# Shaping a nanobody against a SnoaL-like protein

The nanobody covers a patch of helix and loop on a SnoaL-like domain-containing protein from Actinomycetes. Leucine, valine, isoleucine and threonine form a largely hydrophobic surface there, bordered by an aspartate, a histidine and several arginines. All structures and outcomes here come from computation, not measurement.

Target sequence: MSLTYQQQYVLDGLAGRAAILNLDARHNRLYSDGDLVGWITTFRHSGATYVRSGESFNDLRTAFDGGGGLRLVTVDHEIVVDGVDATQKCVALLLRDNQLQASGTFTDRLVYERGGWYFTSRALEWDHATRESALSV

Starting nanobody: QVQLVESGGGLVQAGGSLRLSCAASGSDISNDIVGWYRQAPGKQRELVAAILPGDGTNYADSVKGRFTISRDNAKNTVYLQMNSLKPGDTAVYYCNLLDFESDIYDLYWGQGTQVTVSS

Predicted starting complex, target first:
């Protein structure tokens, strides 16, 4: 019994969605753990970009601001898989000591390469920054 | 191809010091990210310290001020100087190397060296 083209396309999309959700979980854990080396491996090794609140980083090594008691959580993942490419939009929550520090949105592009999914672009826009960055003086 | 050999582990009293070495072959560490991780039995492996090209450093909060990561490019070796050791620092210590200059992510791990801190 063979699957139709439409059935196979749906199954490939579901598998991609599941793998991308695992990538998100791994990214967020590595960020929260302060694991710069691991965090970099969630991005494509070349050509990946990171933007945070309008500031562009073309060197991921300088973009990392994780650890230090911060916990990154993402929710409401809207993922569209099209072959070896994908886009994602999700809500980002940043906590410290179980207190919300910021909330915002990731807008992402991803690629399937070498047996895995990788971010090629992450753009983080904080909608509500906490008073902590203003009050931590 | 790329090989990492850790050395310098051992048994030491609390308050003592050890210097771990991670000797690399098959890659020029001056352009790589090298991390030191540790794993105690039943625990997850955690990053302890990392050194970047241009000598930027990153430390876990639990070791900041006590451990120092450094690099000797001529010897192709990364060091972890561990001072004021505590029993909670007991673990197998691993180095890894992320080859950032290649067209692929090549993350290489050493075999590990045991550090045991007695009270």
């Amino acid at each position: 019994m063979s699957l139709t083209y439409q059935q196979q396309y749906v199954l490939d999309g579901l598998a991609g969605r599941a793998a991308i959700l695992n990538l998100d979980a791994r990214h967020n854990r590595l960020y929260s753990d302060g694991d710069l080396v691991g965090w970099i491996t969630t991005f494509r090794h070349s050509g990946a970009t990171y933007v945070r609140s309008g500031e562009s980083f073309n060197d991921l090594r300088t973009a990392f601001d994780g650890g230090g008691g911060l916990r990154l959580v993402t929710v409401d993942h809207e993922i569209v898989v099209d072959g070896v490419d994908a886009t994602q939009k999700c809500v980002a929550l940043l906590l410290r000591d179980n207190q919300l520090q910021a909330s915002g949105t990731f807008t992402d592009r991803l690629v399937y390469e070498r047996g895995g999914w990788y971010f090629t672009s992450r753009a983080l826009e904080w909608d509500h920054a906490t008073r902590e960055s203003a009050l931590s003086v | 191809q790329v090989q990492l050999v850790e050395s310098g582990g051992g048994l030491v009293q609390a308050g003592g010091s050890l210097r771990l070495s991670c000797a690399a072959s098959g890659s020029d560490i001056s352009n790589d990210i090298v991390g030191w991780y540790r794993q105690a039995p039943g625990k997850q492996r955690e990053l302890v310290a990392a050194i970047l090209p241009g000598d930027g450093t990153n430390y876990a909060d639990s070791v900041k001020g006590r451990f120092t990561i450094s690099r000797d490019n001529a010897k192709n070796t990364v060091y972890l100087q561990m001072n004021s050791l505590k029993p909670g620092d007991t673990a197998v210590y691993y180095c890894n190397l992320l080859d950032f200059e290649s067209d692929i992510y090549d993350l290489y791990w050493g075999q590990g060296t045991q550090v045991t801190v007695s009270s």

Residues are numbered sequentially along each chain, not by an antibody scheme.

## 1. P53G

Binder P53, in CDR2, rests against target R61. What happens when glycine takes its place?

Prediction: Computed binding goes up sharply, and P53G is kept. G53 hardly reaches R61, but neighboring binder L52 gains a backbone hydrogen bond to that arginine. Binder Y105 loses its hydrogen bonds to the backbone of target I40 and F43. Removing the rigid proline may let CDR2 settle more favorably.

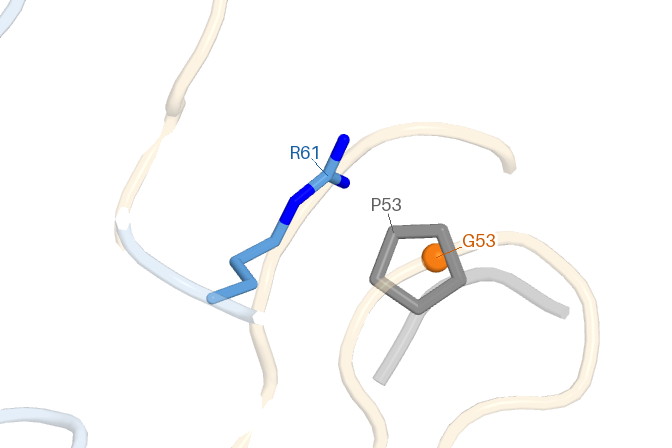
P53G beside target R61, with the old side chain in gray, the new residue in orange and the target in blue. The close-ups each come from a single predicted structure, whose polar contacts are dashed; the text follows the consensus of the predictions, so the two can differ.

## 2. L98S

In CDR3, L98 lies against target V37, I40 and T41. How does a serine fare here?

Prediction: Computed binding goes far down, and the variant has no reliable pose. Small, polar serine probably leaves the hydrophobic patch poorly covered. L98 stays.

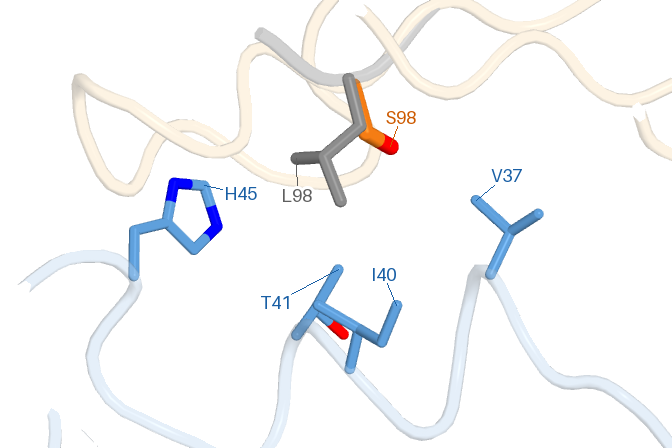
L98S, laid onto the earlier design's pose, with target V37, I40, T41 and H45.

## 3. I33L, L52Y, N96W and Y105H

Binder I33 touches target V37 and R61, L52 touches target L36 and R61, and N96 grazes V37. Binder Y105 meets target R44, H45, R114 and Y118 and hydrogen-bonds to E113. What comes of replacing all four?

Prediction: The variant is dropped, as computed binding goes down steeply. It cannot be placed with confidence. The larger rings at 52 and 96 might crowd the interface, but no single replacement can be blamed.

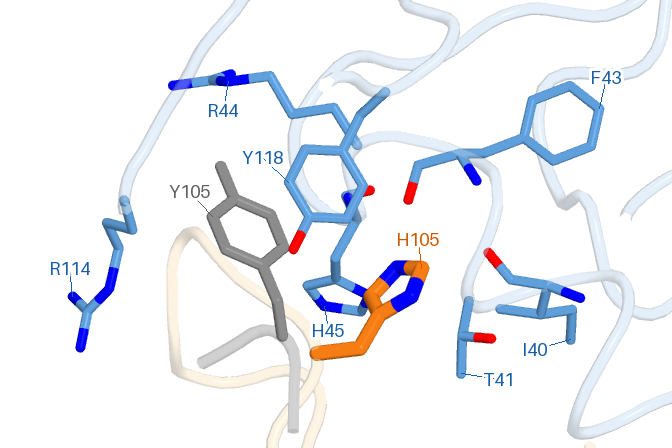
Y105H among target I40, T41, F43, R44, H45, R114 and Y118.

## 4. N58D and N96H

Binder N58, in CDR2, leans on target L36, while N96 in CDR3 just reaches target V37. What do aspartate and histidine do here?

Prediction: They send computed binding far down and are not kept. No dependable pose emerges. A charge beside L36 or a ring beside V37 could be responsible.

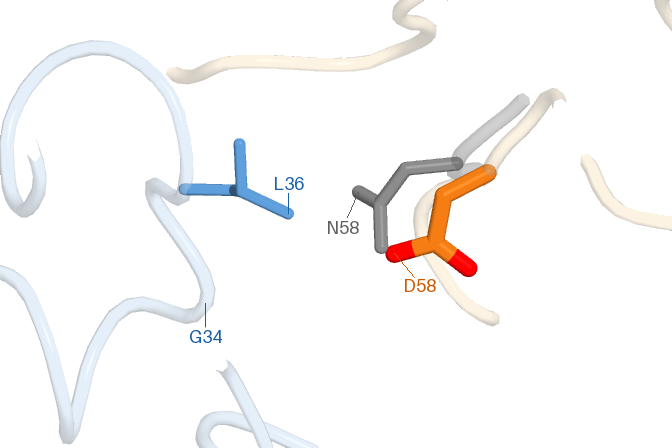
N58D, laid onto the earlier design's pose, near target G34 and L36.

## 5. N58Y and L98Q

Tyrosine replaces the asparagine touching target L36, and glutamine replaces the leucine covering target V37, I40 and T41. Which way does the variant move?

Prediction: Computed binding goes down heavily, leaving the pose uncertain and the best design so far unchanged. A polar amide may suit the patch as poorly as serine does, though N58Y could also contribute.

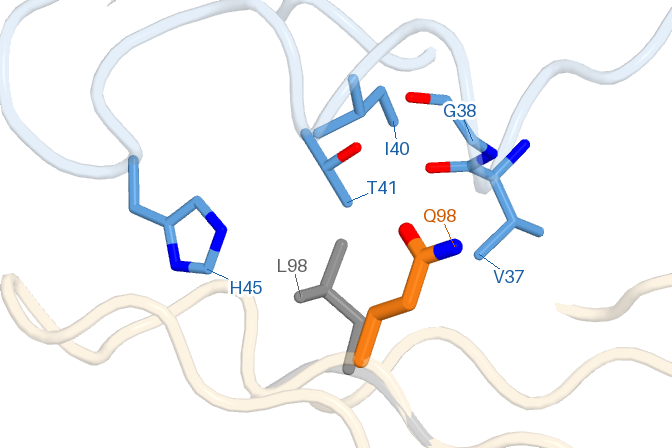
L98Q, laid onto the earlier design's pose, with target V37, G38, I40, T41 and H45.

## 6. G53E and L107I

Binder G53 skims target R61, and L107 in CDR3 contacts target T41. What follows from placing an acid near the arginine and swapping leucine for its isomer?

Prediction: Computed binding goes down sharply, so both are discarded. E53 forms a salt bridge with R61, and I107 touches target T41 and H45. However, binder L52 loses its hydrogen bond and packing with R61, and I33 leaves target V37. Those losses may outweigh the new charge pair.

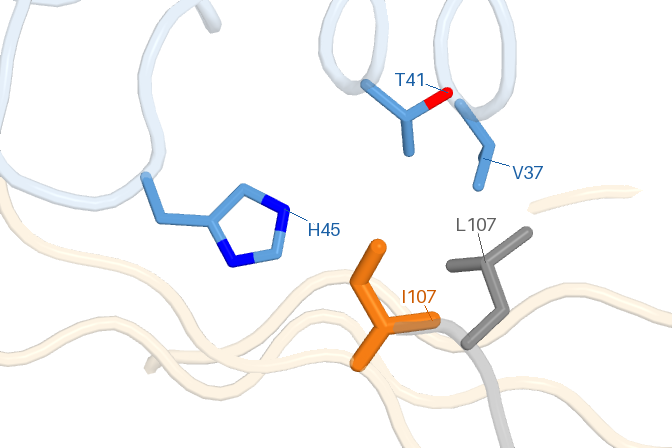
L107I with target V37, T41 and H45.

## 7. L98T, F100N, D103N and L107R

Within CDR3, L98 covers target V37, I40 and T41, and F100 meets target I40 and R61. Binder D103 brushes target R114, and L107 touches T41. How does a more polar loop perform?

Prediction: Computed binding goes up, and all four replacements carry forward. T98 holds only V37, its methyl group perhaps preserving some packing that serine cannot. N100 touches target H45, while N103 meets target R44 and forms a backbone-to-backbone hydrogen bond with H45. R107 keeps the T41 contact, though it nears the like charge of target R26.

Binder D106 also gains a salt bridge with R114, and I104 reaches target E113 and Y118. The benefit plausibly comes from the loop rearranging as a whole.

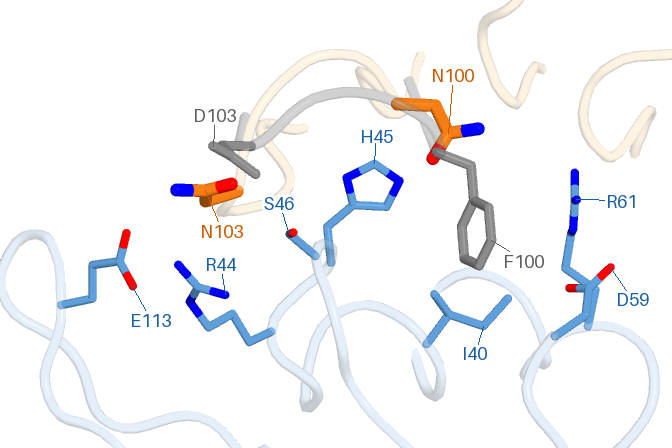
D103N and F100N with target I40, R44, H45, S46, D59, R61 and E113.

## 8. G53K, N100P, I104Y and Y105F

Binder G53 now makes a backbone hydrogen bond to target R61, and N100 touches target H45. I104 sits against target E113, R114 and Y118, and Y105 against target I40, T41 and H45. What if all four change?

Prediction: Computed binding goes a long way down, with no trustworthy pose, and nothing is kept. Proline may distort CDR3, or lysine may repel R61, but the effects cannot be separated.

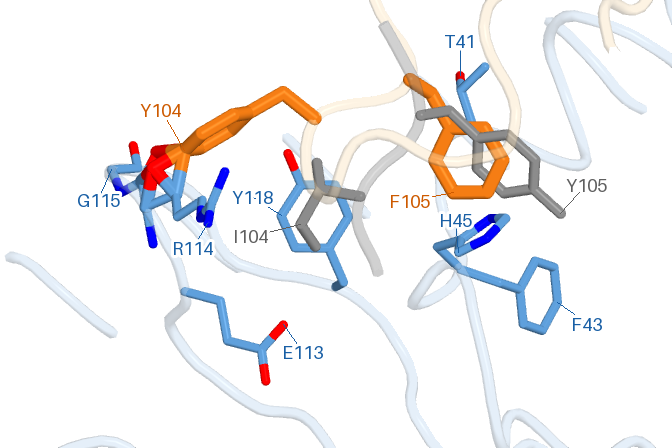
I104Y and Y105F with target T41, F43, H45, E113, R114, G115 and Y118.

## 9. I104T and D106E

Binder I104 contacts target E113, R114 and Y118, and D106 pairs with R114. What is the effect of a smaller residue at 104 and a longer acid at 106?

Prediction: Together they take computed binding far down and are set aside. T104 retains only R114, E106 finds no stable partner, and binder N103 loses its hydrogen bond to target H45. Keeping the charge apparently does not guarantee the salt bridge.

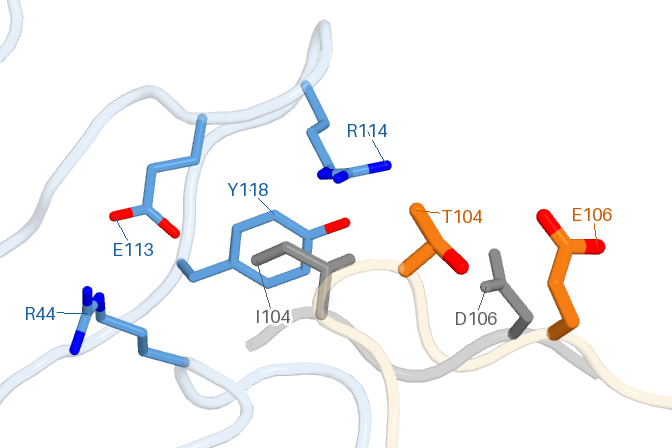
I104T and D106E with target R44, E113, R114 and Y118.

## 10. G53N and S102K

Binder G53 and S102 make backbone hydrogen bonds to target R61 and H45, respectively. How does the interface respond to larger side chains at both?

Prediction: Computed binding goes down steeply, and the pair is dropped. N53 only grazes H45, and K102 grazes H45 and target R114. Both hydrogen bonds vanish, as do binder L52's bond to R61 and T98's contact with target V37, suggesting that the loops shift.

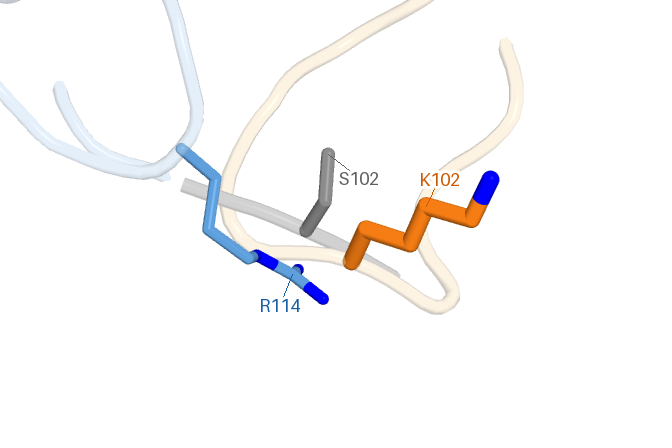
S102K near target R114, with the old binder laid onto the new pose.

## 11. T98L and Y105W

Binder T98 touches target V37, and Y105 lies over target I40, T41 and H45. What happens with leucine back at 98 and tryptophan at 105?

Prediction: Computed binding goes up, making this the best design so far. L98 reaches V37 and T41, and W105 keeps the tyrosine's partners. Binder I33 gains target I40 and R61, while R107 loosens from T41. Fuller hydrophobic coverage is a likely reason, though neither replacement is tested alone.

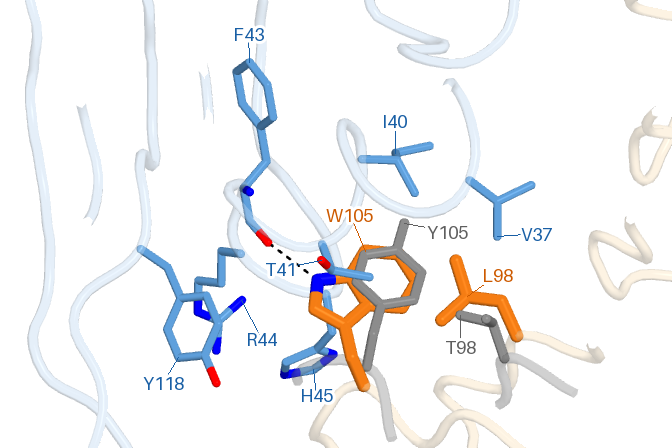
Y105W and T98L with target V37, I40, T41, F43, R44, H45 and Y118.

## 12. S102K and N103D

Binder S102 now only brushes target R114, and N103 only brushes target H45. Does adding two opposite charges matter?

Prediction: Computed binding holds about level, and the variant is not adopted. K102 stays at the fringe of R114, while D103 gains packing and a backbone hydrogen bond with H45. These added contacts bring no clear benefit.

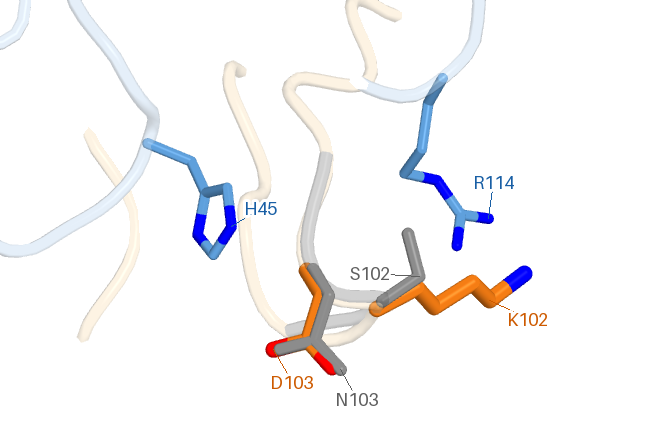
N103D and S102K with target H45 and R114.

## 13. G53R and N103T

Binder G53 has slight contact with target R61, as N103 does with target H45. Where do arginine and threonine lead?

Prediction: Computed binding goes down, so neither stays. R53 makes a backbone hydrogen bond to R61. T103 touches target R44 and hydrogen-bonds with target H45, S46 and E113, but binder I33 loses target I40. That loss, or two arginines close together, may offset the new bonds.

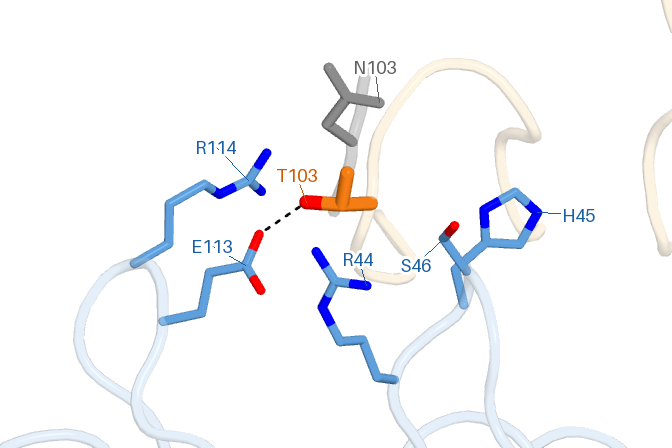
N103T with target R44, H45, S46, E113 and R114.

## 14. I33V, A50S, L98Y and N100D

Binder I33, in CDR1, contacts target V37, I40 and R61, and A50 skims V37. L98 covers target V37 and T41, and N100 meets target H45. What does this set of replacements do?

Prediction: Computed binding goes far down, no convincing pose is found, and the set is discarded. Shrinking residue 33 while enlarging residue 98 may spoil the fit around V37, although the other two could matter.

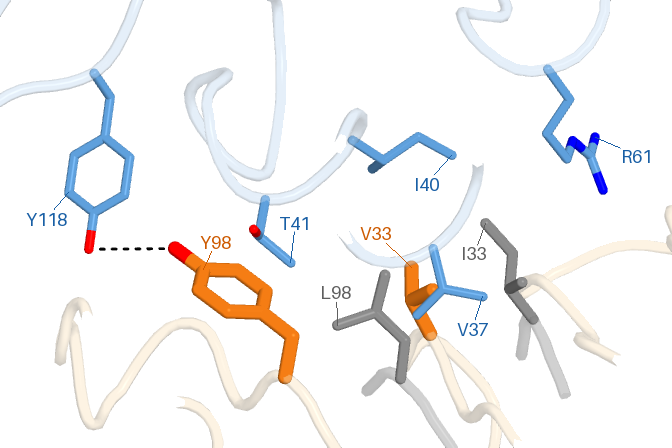
I33V and L98Y with target V37, I40, T41, R61 and Y118.

## 15. R107L

Binder R107 makes only glancing contact with target V37, G38 and T41. What if it returns to leucine?

Prediction: With this one replacement, computed binding goes down, so R107 remains. L107 has no persistent target contact. Arginine is preferred here, but its faint contacts do not explain why.

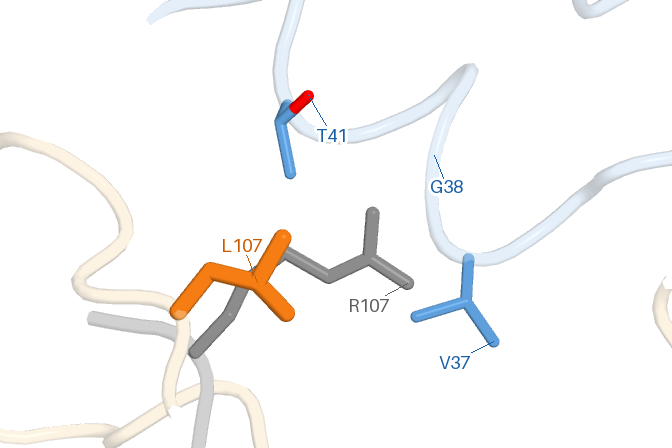
R107L with target V37, G38 and T41.

## What the predictions favor

The best design overall is variant 11, with computed binding far above the start. It carries P53G, F100N, D103N, Y105W and L107R.

Final nanobody: QVQLVESGGGLVQAGGSLRLSCAASGSDISNDIVGWYRQAPGKQRELVAAILGGDGTNYADSVKGRFTISRDNAKNTVYLQMNSLKPGDTAVYYCNLLDNESNIWDRYWGQGTQVTVSS

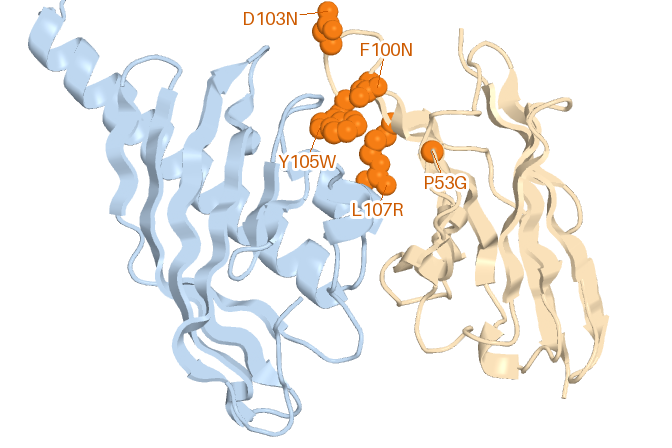
The final complex, with the target in pale blue, the binder in pale orange and side chains that differ from the start as orange spheres.

The predictions favor hydrophobic coverage of target L36, V37, I40 and T41, supplied by binder I33, L52, L98 and W105, with N58 alongside. Framework Y37 and L47 meet target D35, though neither is varied. Position 98 suits leucine and accepts threonine in one combination. Serine there is costly by itself, and glutamine and tyrosine appear only in variants that fare much worse.

Near target R61, glycine is favored at binder position 53, and every variant with a larger residue there does worse, even one that forms a salt bridge. Toward target H45 and R114, the favored CDR3 combines polar N100 with hydrophobic I104, and retains D106 and R107. Positions 102 and 103 tolerate some change.

The predictions argue against uncovering the hydrophobic patch, enlarging residue 53, or gaining a new polar contact at the expense of existing packing.